Designing a minibinder against an antirepressor C-terminal domain

Our target is an antirepressor C-terminal domain-containing protein from Pandoraea faecigallinarum. The site is a mostly helical surface, mixing greasy side chains with polar ones. Every structure and outcome here is a model's prediction, untested by experiment.

The target: MRFRERAEQGEAIGPQQTHMLRAFTRLADTTGTLCIRDAANVLVVRPLELTAYLESQGWIYPHGDEWRANQERITSGLLTQREIPVRLEGRGRTQVRISQKGITKLAQAFECLAAA

The starting binder, 76 residues forming two helices: NNELSEEILKRFLKFRKDFLSQVKILKKFTKKRVKKLSDKKKKKVEKLVEAFLKQSYTNFEEAAEDFLKEYKKMQQ

Here is the predicted structure of the unmutated complex.
Amino acid sequence: MRFRERAEQGEAIGPQQTHMLRAFTRLADTTGTLCIRDAANVLVVRPLELTAYLESQGWIYPHGDEWRANQERITSGLLTQREIPVRLEGRGRTQVRISQKGITKLAQAFECLAAA
Amino acid sequence: NNELSEEILKRFLKFRKDFLSQVKILKKFTKKRVKKLSDKKKKKVEKLVEAFLKQSYTNFEEAAEDFLKEYKKMQQ
Repeated sequence: MRFRERAEQGEAIGPQQTHMLRAFTRLADTTGTLCIRDAANVLVVRPLELTAYLESQGWIYPHGDEWRANQERITSGLLTQREIPVRLEGRGRTQVRISQKGITKLAQAFECLAAA
Repeated sequence: NNELSEEILKRFLKFRKDFLSQVKILKKFTKKRVKKLSDKKKKKVEKLVEAFLKQSYTNFEEAAEDFLKEYKKMQQ
């Protein structure tokens, strides 16, 4: 028994609020993402430099021969992961992608570093 | 009163504000970053940024219109 949620009192979800939540969820789901290589091109940095920066800042970590997104960065909306189709030669792989929010945060960080 | 509906609206308005701010920041960043590039590379980078933001913006506007329509139904 615990602090299982105390946000319940006063909350009522009717059909109208349900429609609003669906519409908002669609909005949140529609922002684009870029793979690391495309993100590096947009940010005008070399892909290996972006990868090294992401690892150094705890955005990604190595897992086997691929990169994985840190869960905290997924939860905060900076990164996503998706599965790459098997037709890319046989191995189900995960691919780190960077959201628009993530690209923006990286752009701000690079401007800050340049100013230092 | 509609306390839950107002909280959802507040989250939507914050998300919209953040989304539009991100677009503005990225456009500004791109302008600065490409100044020292050749014209060919500048054009390539500007095209990539424009394509990325245009896709996101078009989907955003459609979803935002849907959300606002649902909110307005609540006010009637």

Each candidate changes the parent, our best design so far. Changed residues are always the binder's, and the partners they touch are the target's.

1. We begin with L4->Y/R11->L/Q22->H. L4 lies against I13 and Q17, R11 against F24, and Q22 hydrogen-bonds to Q100. Following these changes, the binder is predicted to bind far more weakly. Y4 turns toward F3, R6 and E11, while H22 loses the Q100 bond, either of which may hurt.

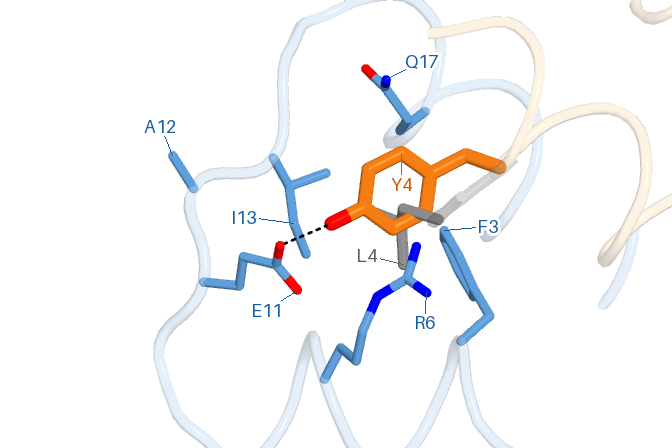
L4->Y near target F3, R6, E11, I13 and Q17, with the old side chain gray, the new orange and the target blue. These views use one predicted model apiece and draw its polar contacts as dashes; a bond that most other predictions lack is treated as absent in the text.

2. In S5->L/V49->Y/F52->W, S5 hydrogen-bonds to Q17, V49 touches V42, and F52 covers G32, T33, L34 and Q100. The predicted binding verdict: much worsened. Both new rings hydrogen-bond to target backbone, but the Q17 bond goes and first-helix contacts loosen. Perhaps the added bulk unseats the binder.

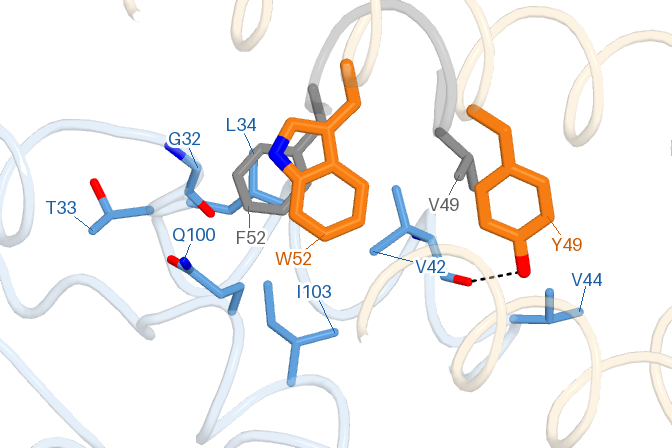
F52->W and V49->Y near target G32, L34, V42 and I103.

3. Next comes L37->Y/F52->L/Y71->E. L37, in the connecting loop, touches V44, F52 covers the G32 loop, and Y71 meets M20. The modelled interaction loses strength against the parent. L52 lets go of Q100 and E71 only grazes M20, suggesting that the original rings provide useful cover.

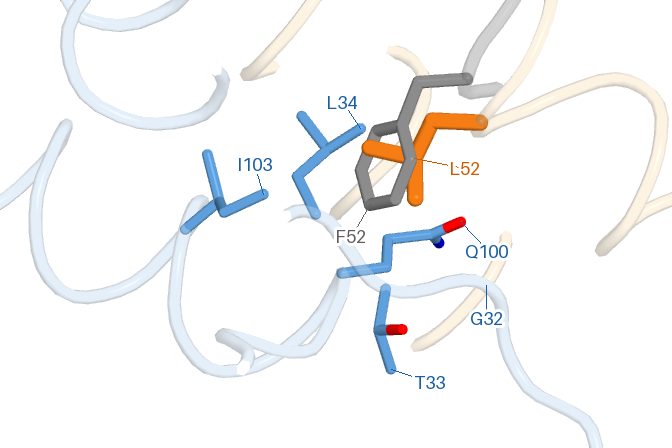
F52->L near target G32, T33, L34 and Q100.

4. Consider L26->N/F29->E/D66->Q/E70->S. L26 touches I103 and T104; F29 touches L43, A107 and E111; D66 pairs with R26; E70 meets H19 and M20. With these changes, predicted binding is sharply reduced. The model cannot place the binder reliably. Polar groups facing a greasy patch, with an acid near target E111, are plausible culprits.

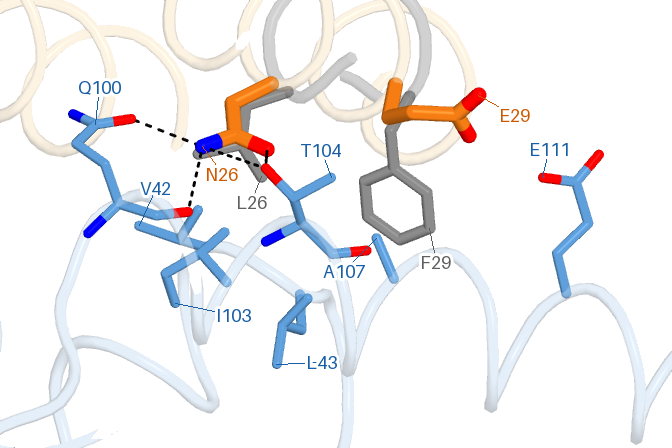
L26->N and F29->E near target L43, I103, A107 and E111.

5. In F52->M/L53->M/E70->I, F52 again covers the G32 loop, L53 skims Q100, and E70 meets H19 and M20. For this candidate, computed affinity declines. M52 trades T33 for I103, while the other two keep their partners. A flexible chain may fit this loop less well than a flat ring.

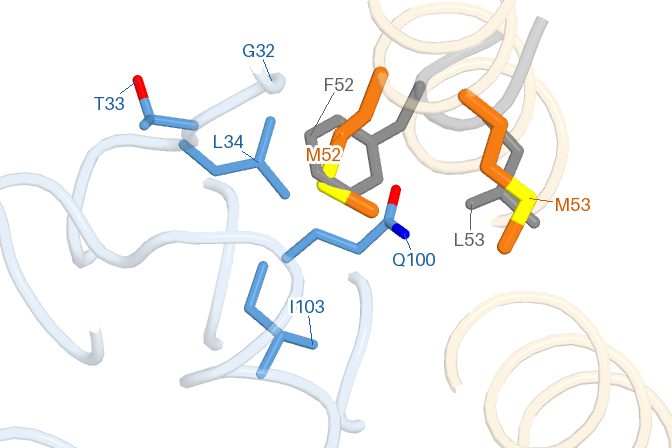
F52->M and L53->M near target G32, T33, L34, Q100 and I103.

6. Now take S5->A/L48->V/A63->D. S5 bonds to Q17, L48 brushes N41 and V42, and A63 touches L27. Following these changes, the binder is expected to bind much more weakly. D63 gains a salt bridge to R26, but A5 cannot bond to Q17 and V48 has less reach. We cannot separate these effects.

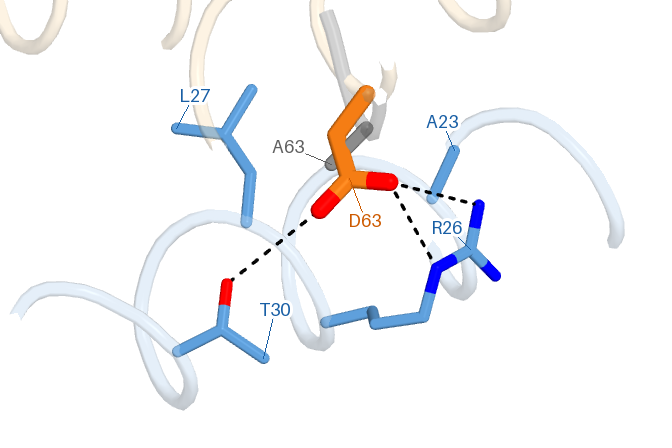
A63->D near target R26, L27 and T30.

7. In F12->Y/F29->W/N59->S/F67->R, F12 touches F24 and L27, F29 the L43 patch, N59 T30, and F67 M20, A23 and F24. The predicted verdict: greatly worsened. No dependable arrangement emerges. Burying arginine's charge on a greasy surface could be costly, as could enlarging the other rings.

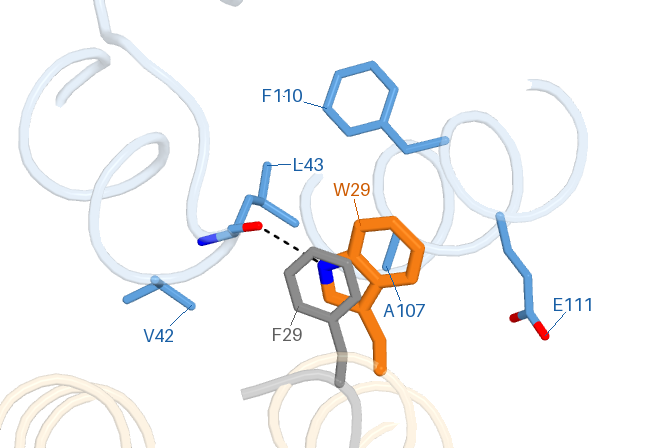
F29->W near target L43, A107, F110 and E111.

8. Next is N1->S/L26->I/E50->K. L26 touches I103 and T104, while N1 and E50 have no lasting partner. The modelled interaction gains strength, making this the parent. S1's backbone bonds to Q17 and I26 keeps I103. Binder F29 also reaches F110, and binder L48 settles against D38 and V42. Better seating may explain the gain.

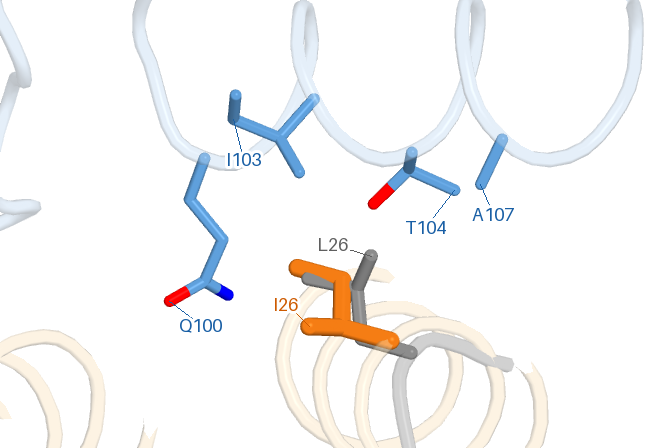
L26->I near target I103 and T104.

9. In R11->Q/V45->A/L48->V, R11 lies along F3 and F24, V45 skims N41, V42 and V44, and L48 touches D38 and V42. With these changes, predicted binding is reduced. Q11 loses F3, A45 touches V44, and V48 swaps both partners for N41. The shorter side chains probably cover too little.

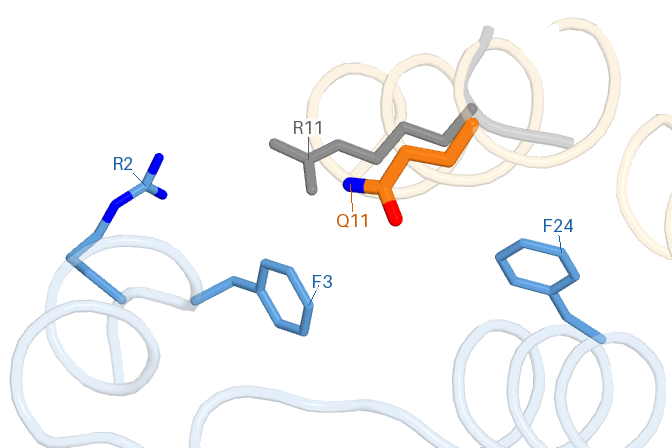
R11->Q near target F3 and F24.

10. Then comes R11->Q/K41->R/A63->D. R11 touches F3 and F24, K41 has no regular partner, and A63 touches L27. Computed affinity holds steady, and the parent stays. Q11 keeps both rings and D63 pairs with R26. Both changes seem tolerable, which casts suspicion on the L48->V shared by candidates 6 and 9.

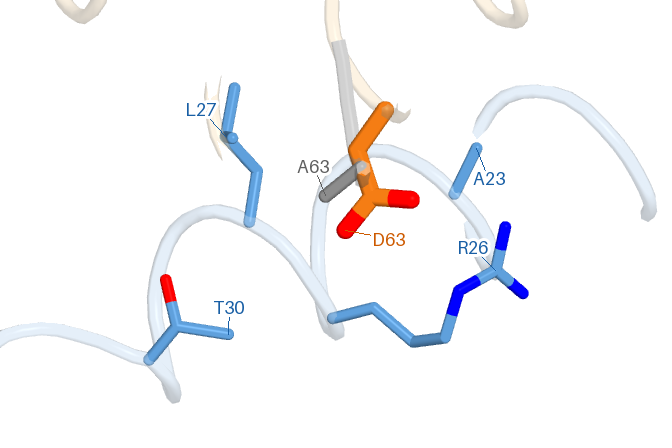
A63->D near target A23, R26 and L27.

11. In Q22->E/V45->A/V49->A, Q22 bonds to Q100 beside K101 and T104, V45 skims the V44 region, and V49 touches V42. Following these changes, the binder is predicted to bind more weakly. E22 keeps its partners, but binder L48 slips off D38 and V42. Trimming the neighbouring valines may remove its support.

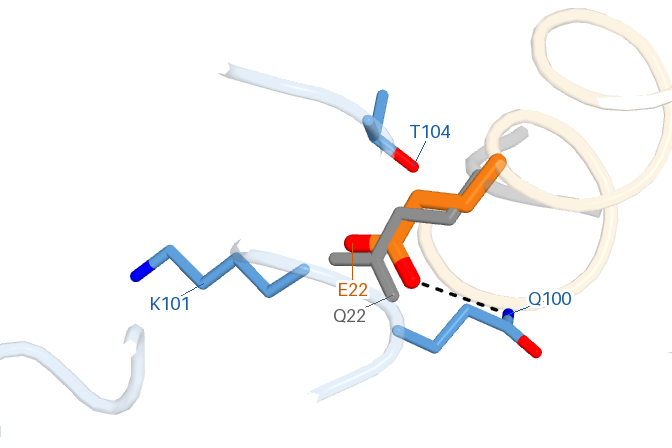
Q22->E near target Q100, K101 and T104.

12. Consider E3->A/S5->E/L9->I/R11->K. E3 grazes R6, S5 bonds to Q17, L9 has no regular partner, and R11 touches F3 and F24. The predicted verdict: steady, so we keep the parent. E5 preserves the Q17 bond and K11 retains F24 alone. This end apparently allows some variety.

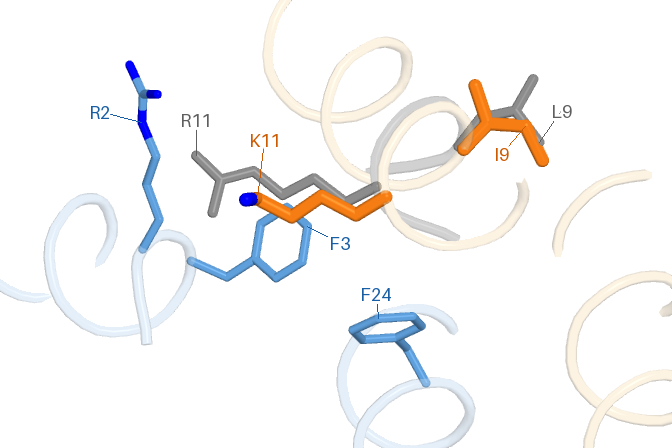
R11->K and L9->I near target F3 and F24.

13. In V23->Q/K41->R/D66->E, V23 skims Q100, K41 has no regular partner, and D66 now only grazes A23 and R26. The modelled interaction gains strength, and this becomes the parent. Q23 hydrogen-bonds to Q100 and E66 forms a salt bridge with R26. Longer polar side chains probably close both gaps, although binder S5 loses its Q17 bond.

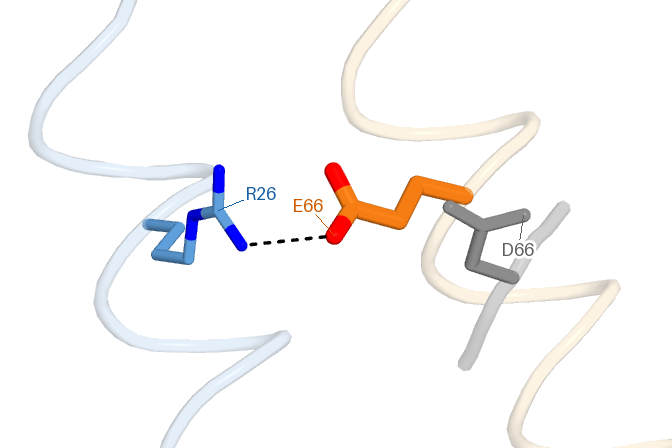
D66->E near target R26.

14. Now take I25->T/F29->V/M74->V. I25 touches T104 and Q108; F29 touches L43, A107, F110 and E111; M74 meets Q16 and M20. With these changes, binding is presumably maintained, and the parent stays. T25 loses Q108 and V29 keeps only A107 and E111. Contacts recovered by binder S5 and I8 may compensate.

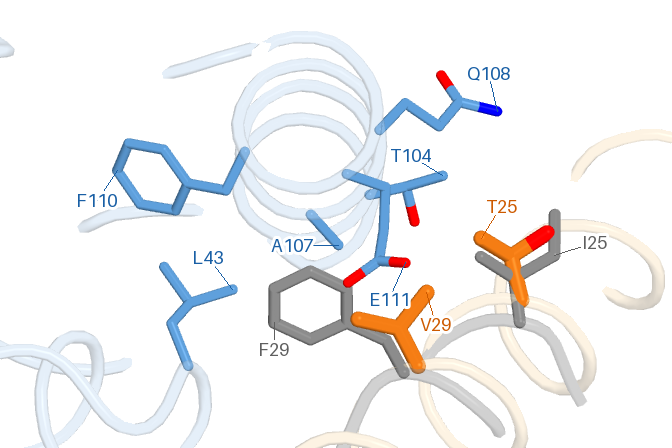
F29->V and I25->T near target L43, T104, A107, Q108 and F110.

15. In F19->V/F29->M/A63->L/F67->Q, F19 touches T31 and Q100, F29 the L43 patch, A63 L27, and F67 M20, A23 and F24. Computed affinity declines steeply. Q67 abandons M20 and F24 for H19, M29 loses F110 and E111, and binder E66's salt bridge breaks. Stripping out aromatic surface is a likely cause.

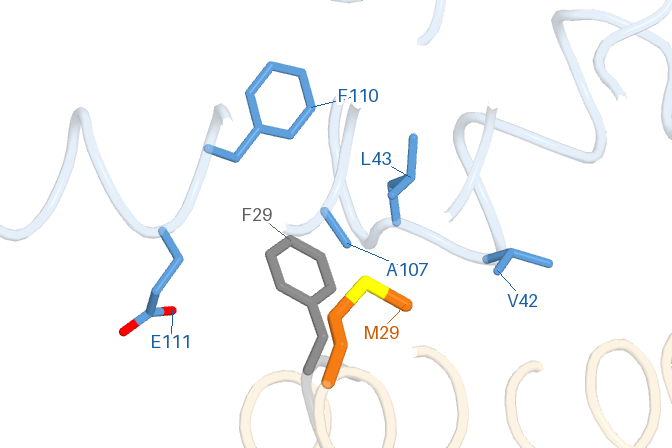
F29->M near target V42, L43, A107 and F110.

16. Next is I8->L/F15->L/S56->N/A63->D. I8 touches M20, F15 L27 and A28, and A63 L27, while S56 bonds to G32's backbone. Following these changes, the binder is predicted to bind more strongly, and becomes the parent. L8 spreads across F3, M20, L21 and F24, and L15 keeps its partners. N56 bonds to Q100 and D63 pairs with R26. Fuller packing and polar pairing plausibly share the credit.

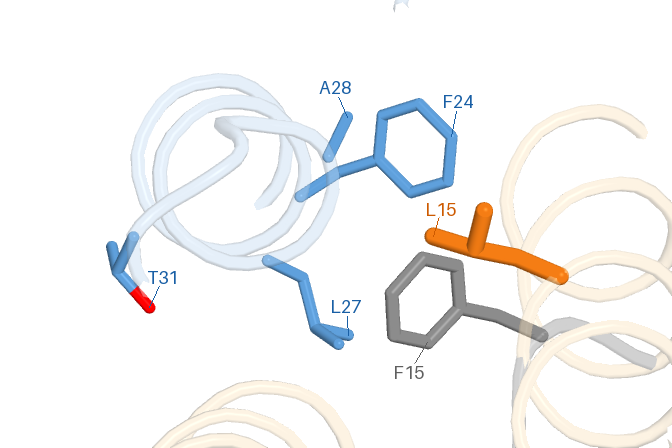
F15->L near target F24, L27 and A28.

17. In F12->L/I26->T/F60->N/F67->S, all three phenylalanines touch L27, F12 and F67 also meet F24, and I26 touches I103. The predicted verdict: much worsened. L12 keeps its partners, but S67 leaves M20, F24 and L27, T26 only grazes I103, and N60 sets an amide against L27. The hydrophobic centre probably suffers.

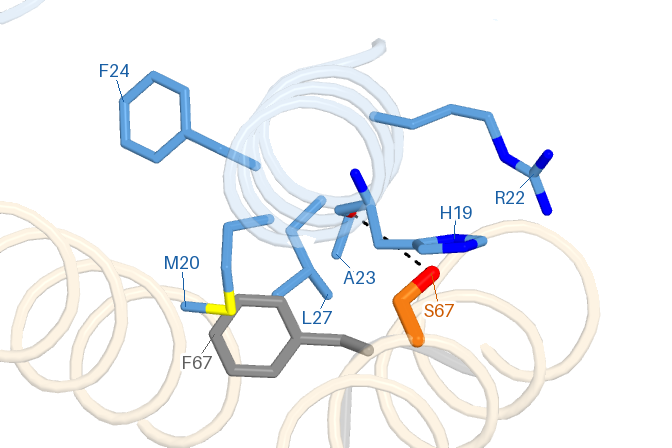
F67->S near target H19, M20, A23, F24 and L27.

18. Consider L9->M/Q23->D/R33->L/E70->G. L9 skims M20, Q23 bonds to Q100, R33 bonds to V44's backbone, and E70 meets H19 and M20. The modelled interaction loses considerable strength. Both hydrogen bonds vanish, though L33 touches L43 and V44. Glycine offers little contact and may also destabilize the second helix.

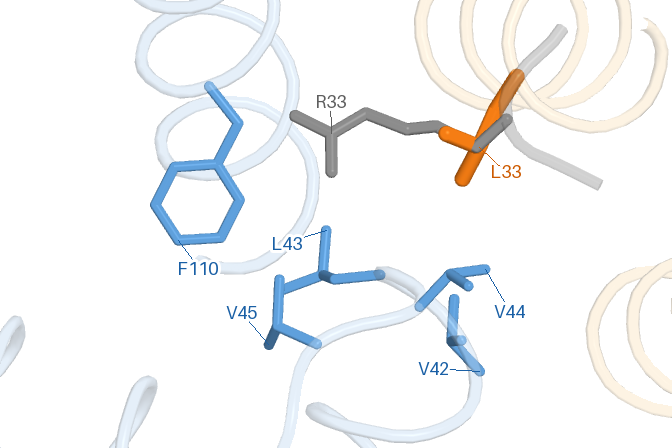
R33->L near target L43 and V44.

19. In F29->V/V45->H/L48->H, F29 covers the L43 patch, V45 skims the V44 region, and L48 touches D38 and V42. With these changes, predicted binding is reduced. V29 loses L43 and F110, H45 bonds to N41's backbone, and H48 merely brushes N41. Since candidate 14 tolerated valine at 29, the histidines are the likelier problem.

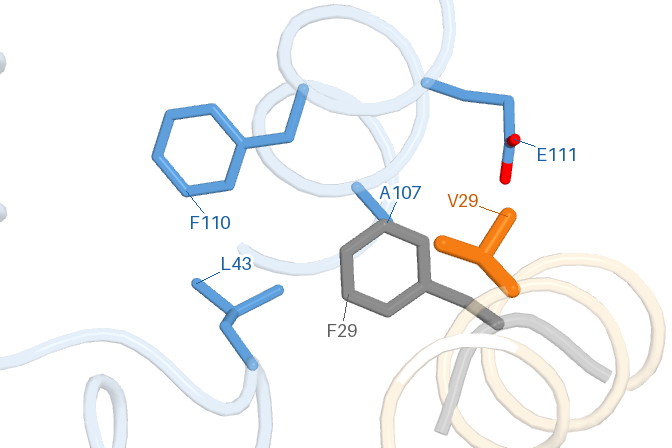
F29->V near target L43, A107, F110 and E111.

The best design is therefore candidate 16, which also carries the changes from 8 and 13. Its modelled interface is confident, and it is predicted to bind far better than the start.

Its sequence: SNELSEELLKRFLKLRKDFLSQQKIIKKFTKKRVKKLSDKRKKKVEKLVKAFLKQNYTNFEEDAEEFLKEYKKMQQ

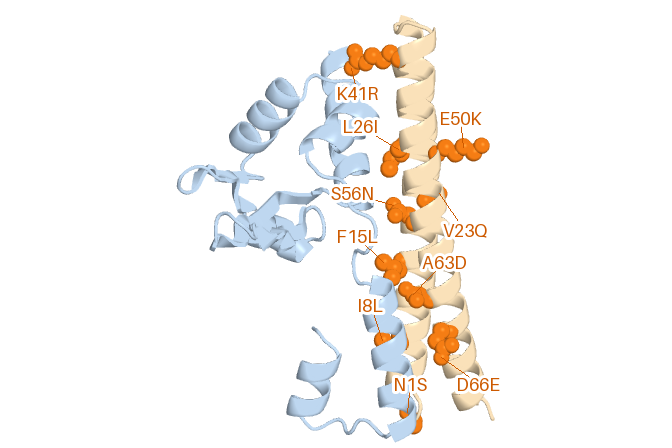
The final complex, with the target pale blue, the binder pale orange and side chains differing from the start as orange spheres.

So what does this target want? The predictions favor hydrophobic cover over target M20, F24 and L27, supplied by binder L8, F12, L15, F60 and F67. They favor binder F52 on the G32 loop, L48 and V49 against target V42, and I26 against target I103. Binder position 29 appears to want a nonpolar side chain, though not necessarily a ring.

Around that greasy surface, they favor amides at binder 22, 23 and 56 bonding to target Q100, an acid at 63 or 66 for target R26, and arginine at 33 for the backbone of target V44.

Because the changes came in groups, blame stays tentative. Still, the predictions argue against polar residues at binder 26 and 67, replacing F52, shortening L48, and glycine within the second helix.